The target is a ficolin-1-like protein from Diabrotica virgifera virgifera: MQTRGGGWTVVQRRIDGSVDFYRDRREYKFGFGDLNGEHWLGLENLYHLTAFKDNQLLVELVDKDGIIAYALYNSFAIGSELEDYYLNTLKGYSGDAGDSLTYHLGQKFTTKDLDLDQYSGNCAELELGAWWYNACYQSNLNGKFRNMFRTEAYSDKGINWFSFRNDKYFLSQTRMLVRPKF

The starting binder is a 125-residue nanobody: QVQLVESGGGSVQAGGSLRLSCAASGQTSSIVYMGWFRQAPGKEREGVAALNVRTGFTYYADSVKGRFTVSLDNAKNTVYLQMNSLKPEDTALYYCAAEVSDRDSDDDVPVWKYWGQGTQVTVSA

Predicted structure:
Amino acid sequence: MQTRGGGWTVVQRRIDGSVDFYRDRREYKFGFGDLNGEHWLGLENLYHLTAFKDNQLLVELVDKDGIIAYALYNSFAIGSELEDYYLNTLKGYSGDAGDSLTYHLGQKFTTKDLDLDQYSGNCAELELGAWWYNACYQSNLNGKFRNMFRTEAYSDKGINWFSFRNDKYFLSQTRMLVRPKF
Amino acid sequence: QVQLVESGGGSVQAGGSLRLSCAASGQTSSIVYMGWFRQAPGKEREGVAALNVRTGFTYYADSVKGRFTVSLDNAKNTVYLQMNSLKPEDTALYYCAAEVSDRDSDDDVPVWKYWGQGTQVTVSA
């Protein structure tokens, strides 16, 4: 990754649908996937990366036409496991993707087996993912990857970032990257 | 309008190889994905392999991973399916399909709009 300089740690990558992201709490805590492919770093690792030093968060989004957009947050941190890994700090937005993450600030991380959102049901079950859901989202980067061989039109339930493409669009690639701010 | 013409089908013994071609013509600049589907007698059509023609990224059904390779020749607007280690269960009518860009539509994810006529692949035991 050459954009915005080097030194980025990959927190999340979606590229081909090879890894199932509809996972339980334990898997989201410890991480899953393939370091050379689709991957979630793990909430515990993300906590330790962001808790003791100020970090930037870079979100890279690619639509199906290959158009790339970025959201950069100059300060980003999540809480500990005892705080349910809540989205603790999110400041200094810039980029051309628009801000679809601030809606989630202060929310705890919800998975299909642990409902910590602001909705009466479980947003992770409804949106087929795991995220800092509110009721429910403006972004859903851990959502379900498109079934490339389905021939019927889709209406929702994908990988999306509302301000870049609406919630009826499937982003073809995503990355979430963190880097210490020194 | 996009037209798709498949070729390269035929008969081969198990363990053999075949290479299918799909030539695209017409408004090819609108294409985002090209892919291969297949249908065996008495079965539903299924996806085999696909390629994003703008990013080069490829997708495979689990049943063909490691055996089939999809590739693109941009200069000829042609996608290929290299099929190695063929099995009798790969016997089917193979279709080329294309999906075009429609990002400004209120309809959500565009689907495979254009289809070829198919080319037969027969793998004998």

The site is made mostly of loops and has two contrasting patches. One is charged: target Lys64 lies against binder Val32 and Tyr33 in CDR1, target Lys64 and Arg146 pair with binder Glu99, and target Asp65 meets binder Arg54, Ser101 and Arg103. The other is largely nonpolar, with target Phe145, Met148, Phe149 and Thr151 facing mainly aromatic binder side chains.

The structures and binding effects described here all come from computation, and none is a measurement. Numbering runs sequentially along each chain rather than following an antibody scheme. Every substitution is in the binder, and each mutant is compared with its parent, the best design up to that point.

## Mutant 1: Ser101Ile + Asp108Tyr

Q: If the binder carries Ser101Ile + Asp108Tyr, does its predicted binding get stronger?

A: No, it weakens, and the starting design remains the parent. In CDR3, Ile101 gives up serine's hydrogen bond to target Asp65 and leans on target Lys64. Asp108 has no stable partner, whereas Tyr108 touches target Lys64 and Tyr169 and hydrogen-bonds to target Arg146. Losing the serine bond may outweigh these gains, but the two substitutions cannot be separated here.

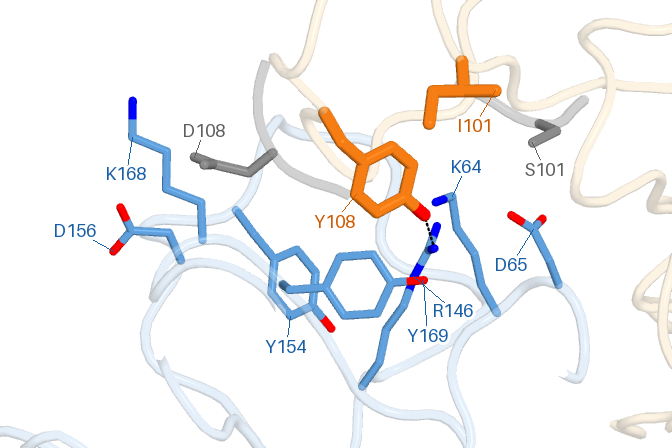
Ser101Ile + Asp108Tyr, with old side chains in gray, new ones in orange, and target residues including Lys64, Asp65, Arg146 and Tyr169 in blue. Dashes in these pictures mark polar contacts in a single prediction; only those that persist from model to model count as bonds in the text.

## Mutant 2: Asp107Ser

Q: Is Asp107Ser likely to strengthen binding?

A: No, it is predicted to be neutral, so the parent stays. Neither side chain makes lasting contact from this CDR3 position, which probably explains why removing the charge matters so little.

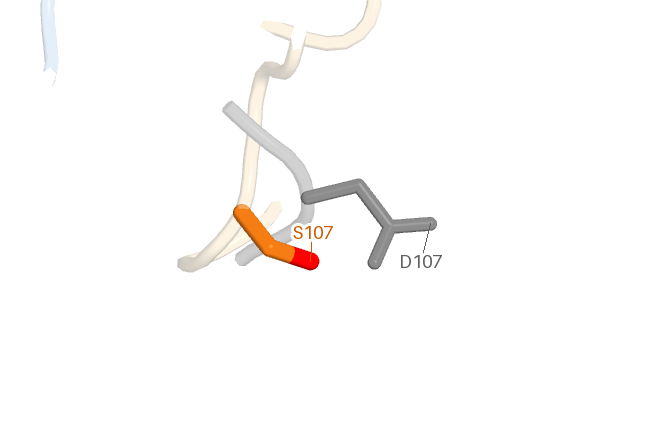
Asp107Ser, with no target residue near enough to show.

## Mutant 3: Tyr59Trp + Asp108Tyr

Q: Could Tyr59Trp + Asp108Tyr boost affinity for the target?

A: Yes, predicted binding improves, and this mutant becomes the parent. In CDR2, Trp59 keeps tyrosine's contacts with target Phe145 and Met148 and adds a hydrogen bond to the backbone of target Asp16. Tyr108 only grazes target Tyr154 and Lys168. Elsewhere, binder Arg54 gains a hydrogen bond to the target's Asp65 backbone, and the binder's Asp106 backbone gains one to target Asn166.

Tryptophan offers a broad ring and a hydrogen-bond donor, a plausible match for a greasy patch with a polar rim. Still, the gain belongs to the pair.

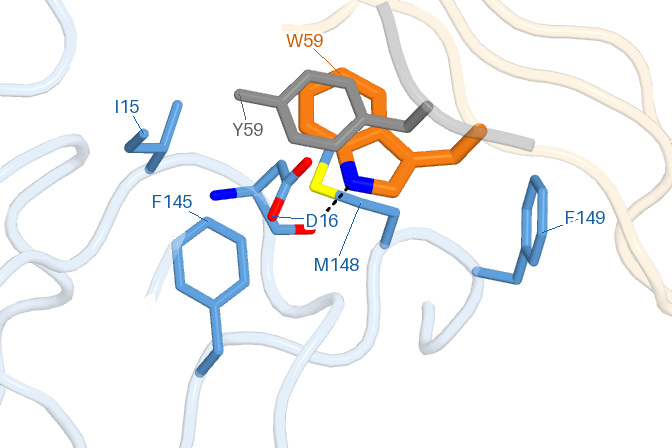
Tyr59Trp beside target Ile15, Asp16, Phe145, Met148 and Phe149.

## Mutant 4: Tyr33Ala + Pro110Arg

Q: How does Tyr33Ala + Pro110Arg fare against the parent?

A: It is predicted to fare far worse and is dropped. Ala33 loses the ring's contacts with target Lys64 and Met148. In CDR3, Pro110 only brushes the target, while Arg110 forms a salt bridge with target Asp65 but presses a positive charge against target Lys64.

The binder shifts. Some new contacts appear, but its Val32 leaves target Lys64 and its Arg54 loses its bonds to target Asp65. The missing ring, the charge repulsion or both could be responsible.

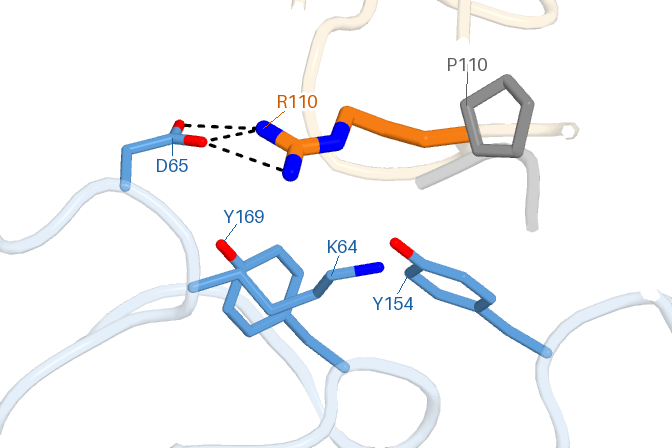
Pro110Arg with target Lys64, Asp65, Tyr154 and Tyr169.

## Mutant 5: Val32Gln + Pro110Val

Q: Is Val32Gln + Pro110Val an improvement or a regression?

A: A large predicted regression, so the parent stands. In the parent, Val32 rests against target Lys64, and Pro110 lightly touches target Lys64 and Tyr154. The mutant cannot be placed reliably on the target, so there are no new contacts to show which substitution does the damage.

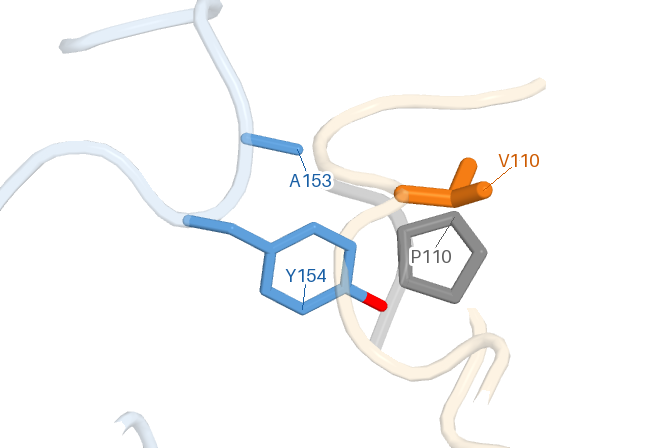
Pro110Val overlaid on the parent's pose, near target Ala153 and Tyr154.

## Mutant 6: Ser101Tyr

Q: Does Ser101Tyr make the binder stickier?

A: No, it is predicted to be far less sticky and is discarded. Tyr101 lies against target Lys64 and Tyr169 but gives up the hydrogen bond to target Asp65. Binder Glu99 loses its salt bridge to target Lys64, and binder Arg54 and Asp106 lose hydrogen bonds, although binder Asn52 and Pro110 gain some. Together with mutant 1, this suggests that position 101 needs a small polar side chain that fits within the charged network.

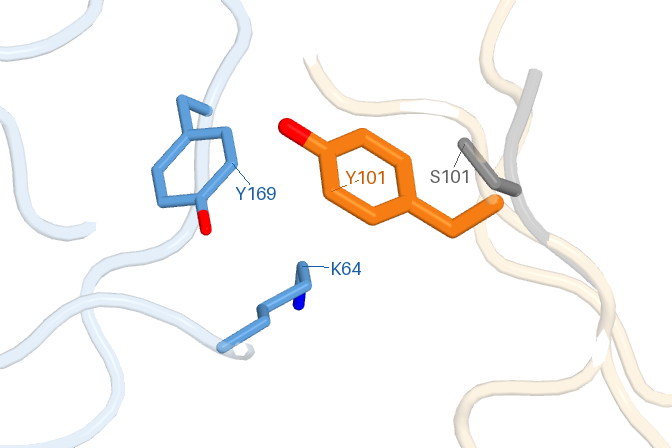
Ser101Tyr near target Lys64 and Tyr169, with the parent overlaid on the mutant's pose.

## Mutant 7: Val109Thr

Q: With Val109Thr in CDR3, does predicted binding get stronger?

A: No, it stays about the same, and the parent is kept. Val109 sits against target Tyr169, whereas the similarly shaped but more polar threonine just skims target Ala153. The valine contact appears to be dispensable.

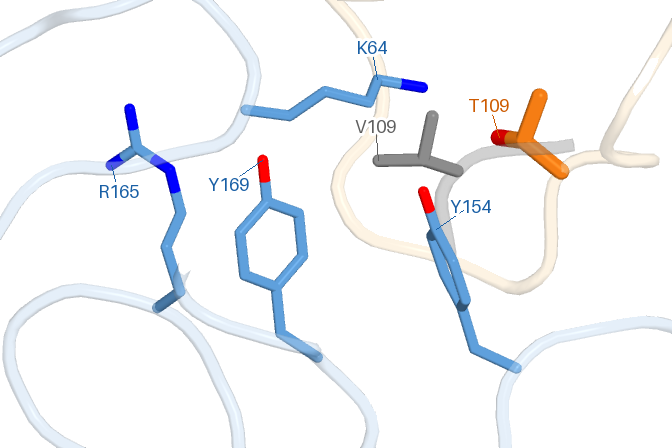
Val109Thr among target Lys64, Tyr154, Arg165 and Tyr169.

## Mutant 8: Val109Ile

Q: Is Val109Ile likely to strengthen binding?

A: No, the computed effect is neutral, and valine stays. Isoleucine contacts target Lys168 in place of Tyr169, and binder Asp106 loses its backbone bond to target Asn166. Extra nonpolar bulk seems only to exchange one peripheral contact for another.

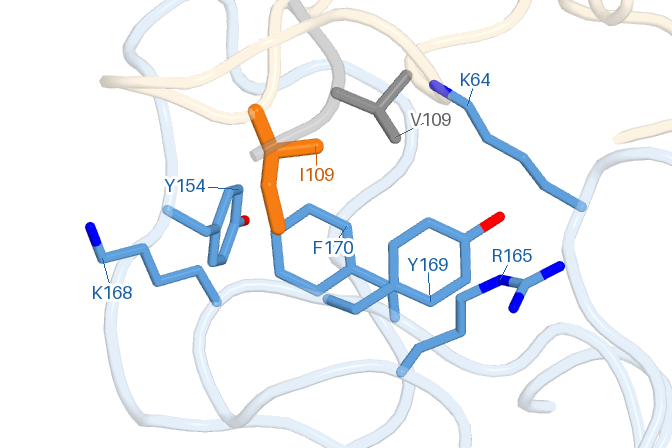
Val109Ile with nearby target residues, including Lys168, Tyr169 and Phe170.

## Mutant 9: Val32Pro

Q: Could Val32Pro boost affinity?

A: No, predicted binding falls sharply, and the mutant is set aside. Valine's contact with target Lys64 has no counterpart to inspect, because no trustworthy bound arrangement emerges. Proline restricts the backbone and removes an amide hydrogen, so it may distort CDR1. Since the mutant with glutamine here also does badly, the loss of valine's compact nonpolar shape may matter as well.

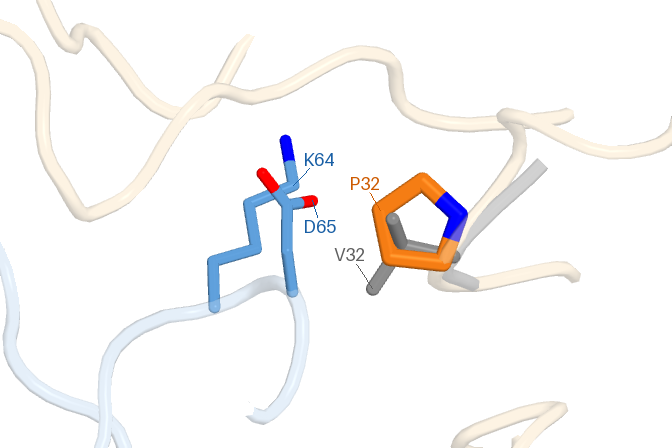
Val32Pro overlaid on the parent's pose, beside target Lys64 and Asp65.

## Mutant 10: Val109Gln

Q: How does Val109Gln compare with the parent?

A: It fares about equally in the prediction and is not kept. Glutamine preserves the contact with target Tyr169 and adds a hydrogen bond to target Lys64. Binder Tyr108 reaches target Ser155, while binder Asp106 lets go of target Asn166. A new hydrogen bond need not help, perhaps because both partners must give up bonds to water.

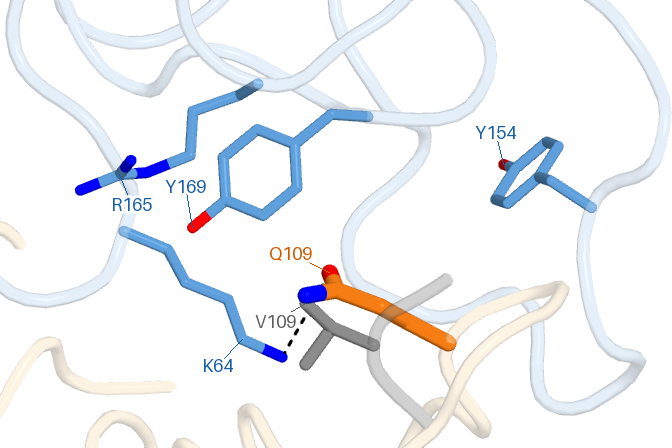
Val109Gln among target Lys64, Tyr154, Arg165 and Tyr169.

## Mutant 11: Tyr33Asp + Val109Ile

Q: Is Tyr33Asp + Val109Ile a step forward or back?

A: A large step back in predicted binding, leaving the parent in place. The mutant yields no dependable model of the complex. Val109Ile is neutral alone, which points to Tyr33Asp. A short carboxylate probably cannot replace the ring that covers target Lys64 and Met148, even with a positive lysine nearby.

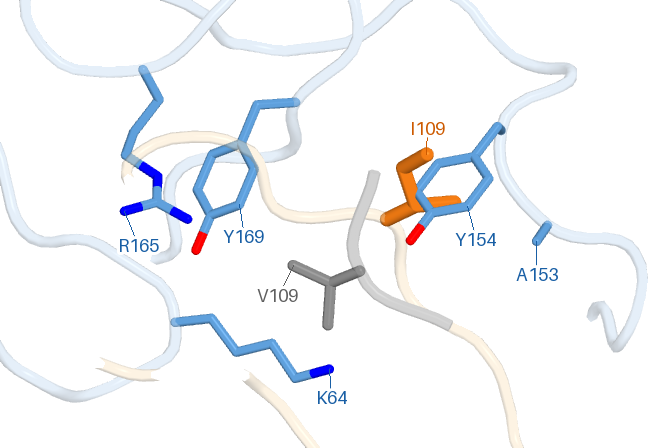
Val109Ile overlaid on the parent's pose, near target residues including Lys64, Tyr154 and Tyr169.

## Mutant 12: Asp106Gly

Q: Does Asp106Gly make the binder stickier?

A: No, it is modelled as about equally sticky, so the parent continues. This CDR3 position loses its backbone hydrogen bond to target Asn166. Meanwhile, binder Asp102 forms a salt bridge with target Lys64, and binder Tyr108 meets target Arg165. Either the lost bond is worth little or the new contacts offset it.

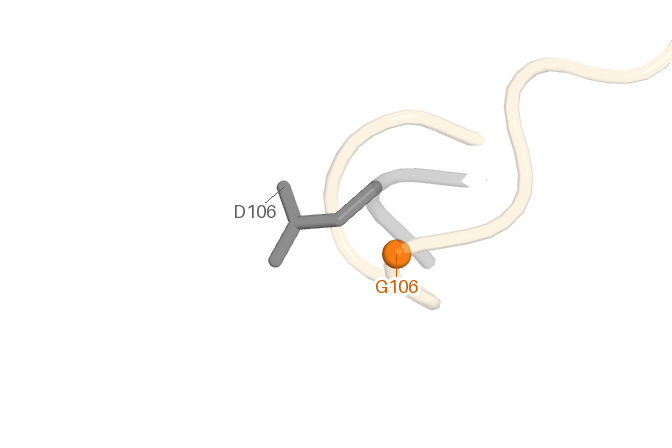
Asp106Gly, with no target residue within drawing range.

## Mutant 13: Trp59Tyr + Val111Pro

Q: If the binder carries Trp59Tyr + Val111Pro, does predicted binding strengthen?

A: No, it weakens, and neither substitution is kept. Tyr59 still touches target Phe145 and Met148 but lacks the bond to the target's Asp16 backbone. In CDR3, Pro111 keeps valine's contact with target Thr151 and trades target Ala153 for Glu152. The hydrogen bonds that binder Arg54 and Asp106 gain in mutant 3 disappear, while other contacts form. This fits a preference for tryptophan at 59, although the proline may also carry a cost.

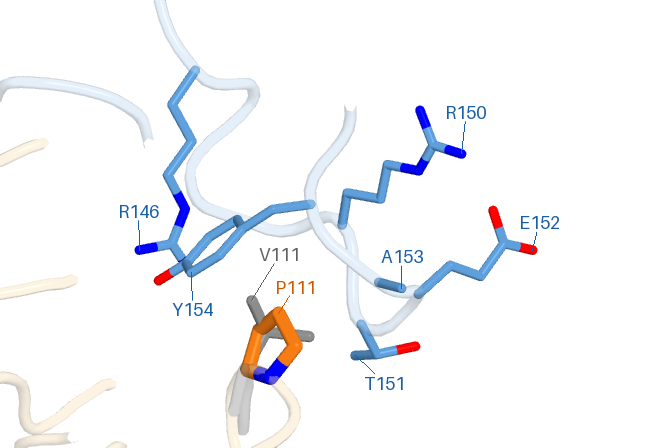
Val111Pro beside target residues including Thr151, Glu152 and Ala153.

## Mutant 14: Tyr108Ile + Pro110Leu

Q: Is Tyr108Ile + Pro110Leu likely to strengthen binding?

A: No, it is predicted to be neutral, and the parent holds. Both original residues touch the target only lightly. Ile108 has no persistent contact, the Leu110 backbone hydrogen-bonds to target Lys64, and binder Asp102 pairs with that same lysine. Neither Tyr108 nor Pro110 looks essential, which casts more suspicion on the CDR1 substitutions in mutants 4 and 5.

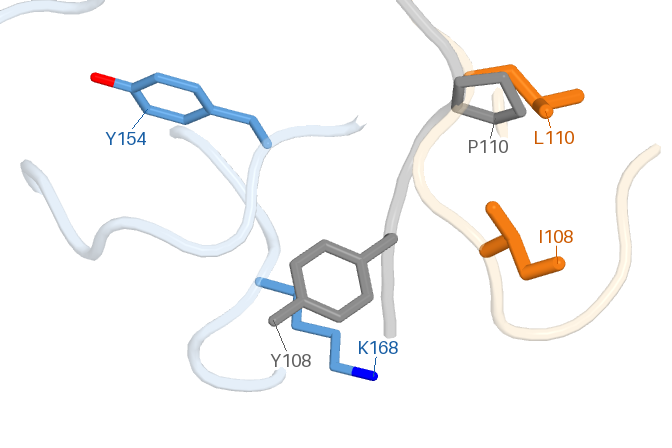
Tyr108Ile + Pro110Leu near target Tyr154 and Lys168.

## Mutant 15: Val111Glu

Q: Could Val111Glu boost affinity?

A: No, computed binding stays level, and valine is retained. Glutamate exchanges contacts with target Thr151 and Ala153 for salt bridges to target Arg146 and Arg150. The attraction may be cancelled by the cost of stripping water from the charges, or by binder Asp102 now sitting near the like charge of target Asp65.

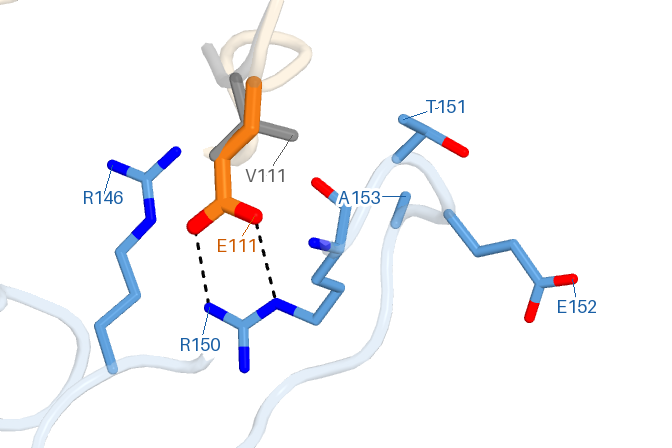
Val111Glu with target Arg146, Arg150, Thr151, Glu152 and Ala153.

## Mutant 16: Phe57Thr + Tyr108Asn

Q: How does Phe57Thr + Tyr108Asn fare against the parent?

A: It is predicted to fare better and becomes the new parent. In CDR2, the old parent's Phe57 has no regular partner, while Thr57 rests against target Asp16. Asn108 settles against target Tyr169, replacing tyrosine's glancing contacts, and binder Asp106 loses its bond to target Asn166. Both substitutions replace an underused ring with a smaller polar group, which may suit the rim of the site, but neither is tested alone.

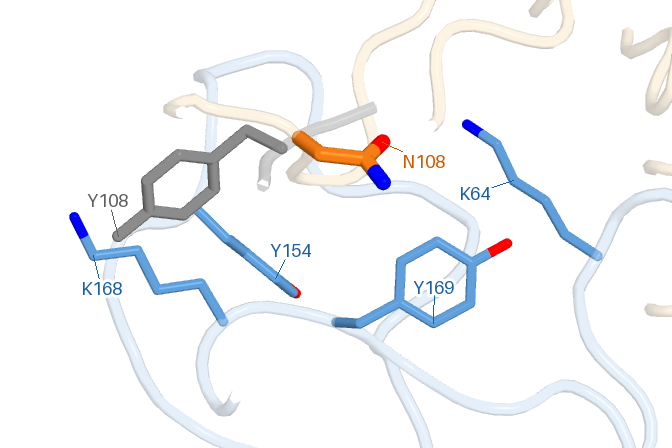
Tyr108Asn near target Lys64, Tyr154, Lys168 and Tyr169.

## Mutant 17: Asn52Ser

Q: Is Asn52Ser an improvement or a regression?

A: A predicted improvement, and it is carried forward. Neither the parent's asparagine nor the new serine holds a consistent target contact from this CDR2 position, so direct contacts do not explain the gain. Binder Val32 now also touches target Asp65, hinting that the smaller residue lets the neighboring loops settle differently.

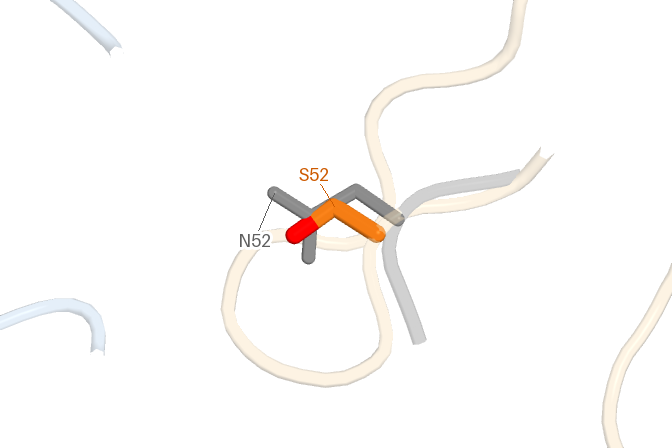
Asn52Ser, with no target residue close enough to appear.

## The resulting design

The best design overall is mutant 17: QVQLVESGGGSVQAGGSLRLSCAASGQTSSIVYMGWFRQAPGKEREGVAALSVRTGTTWYADSVKGRFTVSLDNAKNTVYLQMNSLKPEDTALYYCAAEVSDRDSDDNVPVWKYWGQGTQVTVSA

It differs from the start by Asn52Ser + Phe57Thr + Tyr59Trp + Asp108Asn. It is predicted to bind far better than the starting nanobody, and its interface is modelled with confidence.

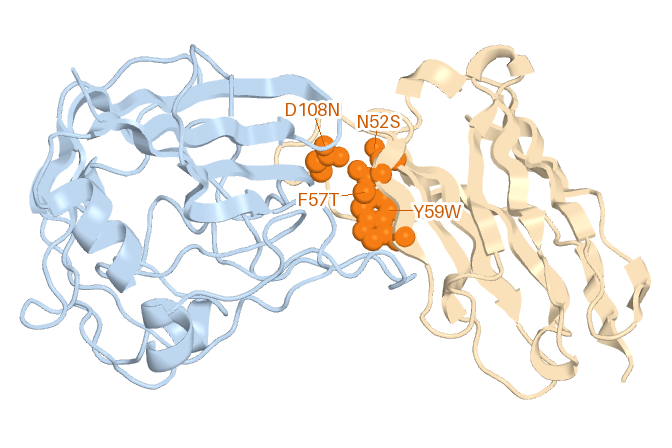
The whole final complex, with the target in pale blue, the binder in pale orange and side chains that differ from the start as orange spheres.

## What this target wants

At the charged patch, the predictions favor keeping the binder's compact, nonpolar Val32 and aromatic Tyr33 against target Lys64. Around them sit complementary charges: binder Glu99 pairs with target Lys64 and Arg146, and binder Arg54 and Arg103 pair with target Asp65, though these binder residues are never varied. Binder position 101 appears to need a small hydrogen-bonding side chain such as serine.

At the nonpolar patch, the favored designs carry Trp59, which spans target Phe145, Met148 and Phe149 while bonding to the target's Asp16 backbone. Binder Phe37, Ala50, Trp112 and Trp115, also never varied, complete this face. Smaller polar residues are favored at binder position 52 and, as a pair, at 57 and 108.

Binder positions 106, 107 and 109 tolerate the substitutions tried without benefiting, and even new salt bridges from position 111 bring no computed gain. Above all, the predictions favor avoiding proline and probably glutamine at binder position 32, loss of the ring at 33, and bulk at 101.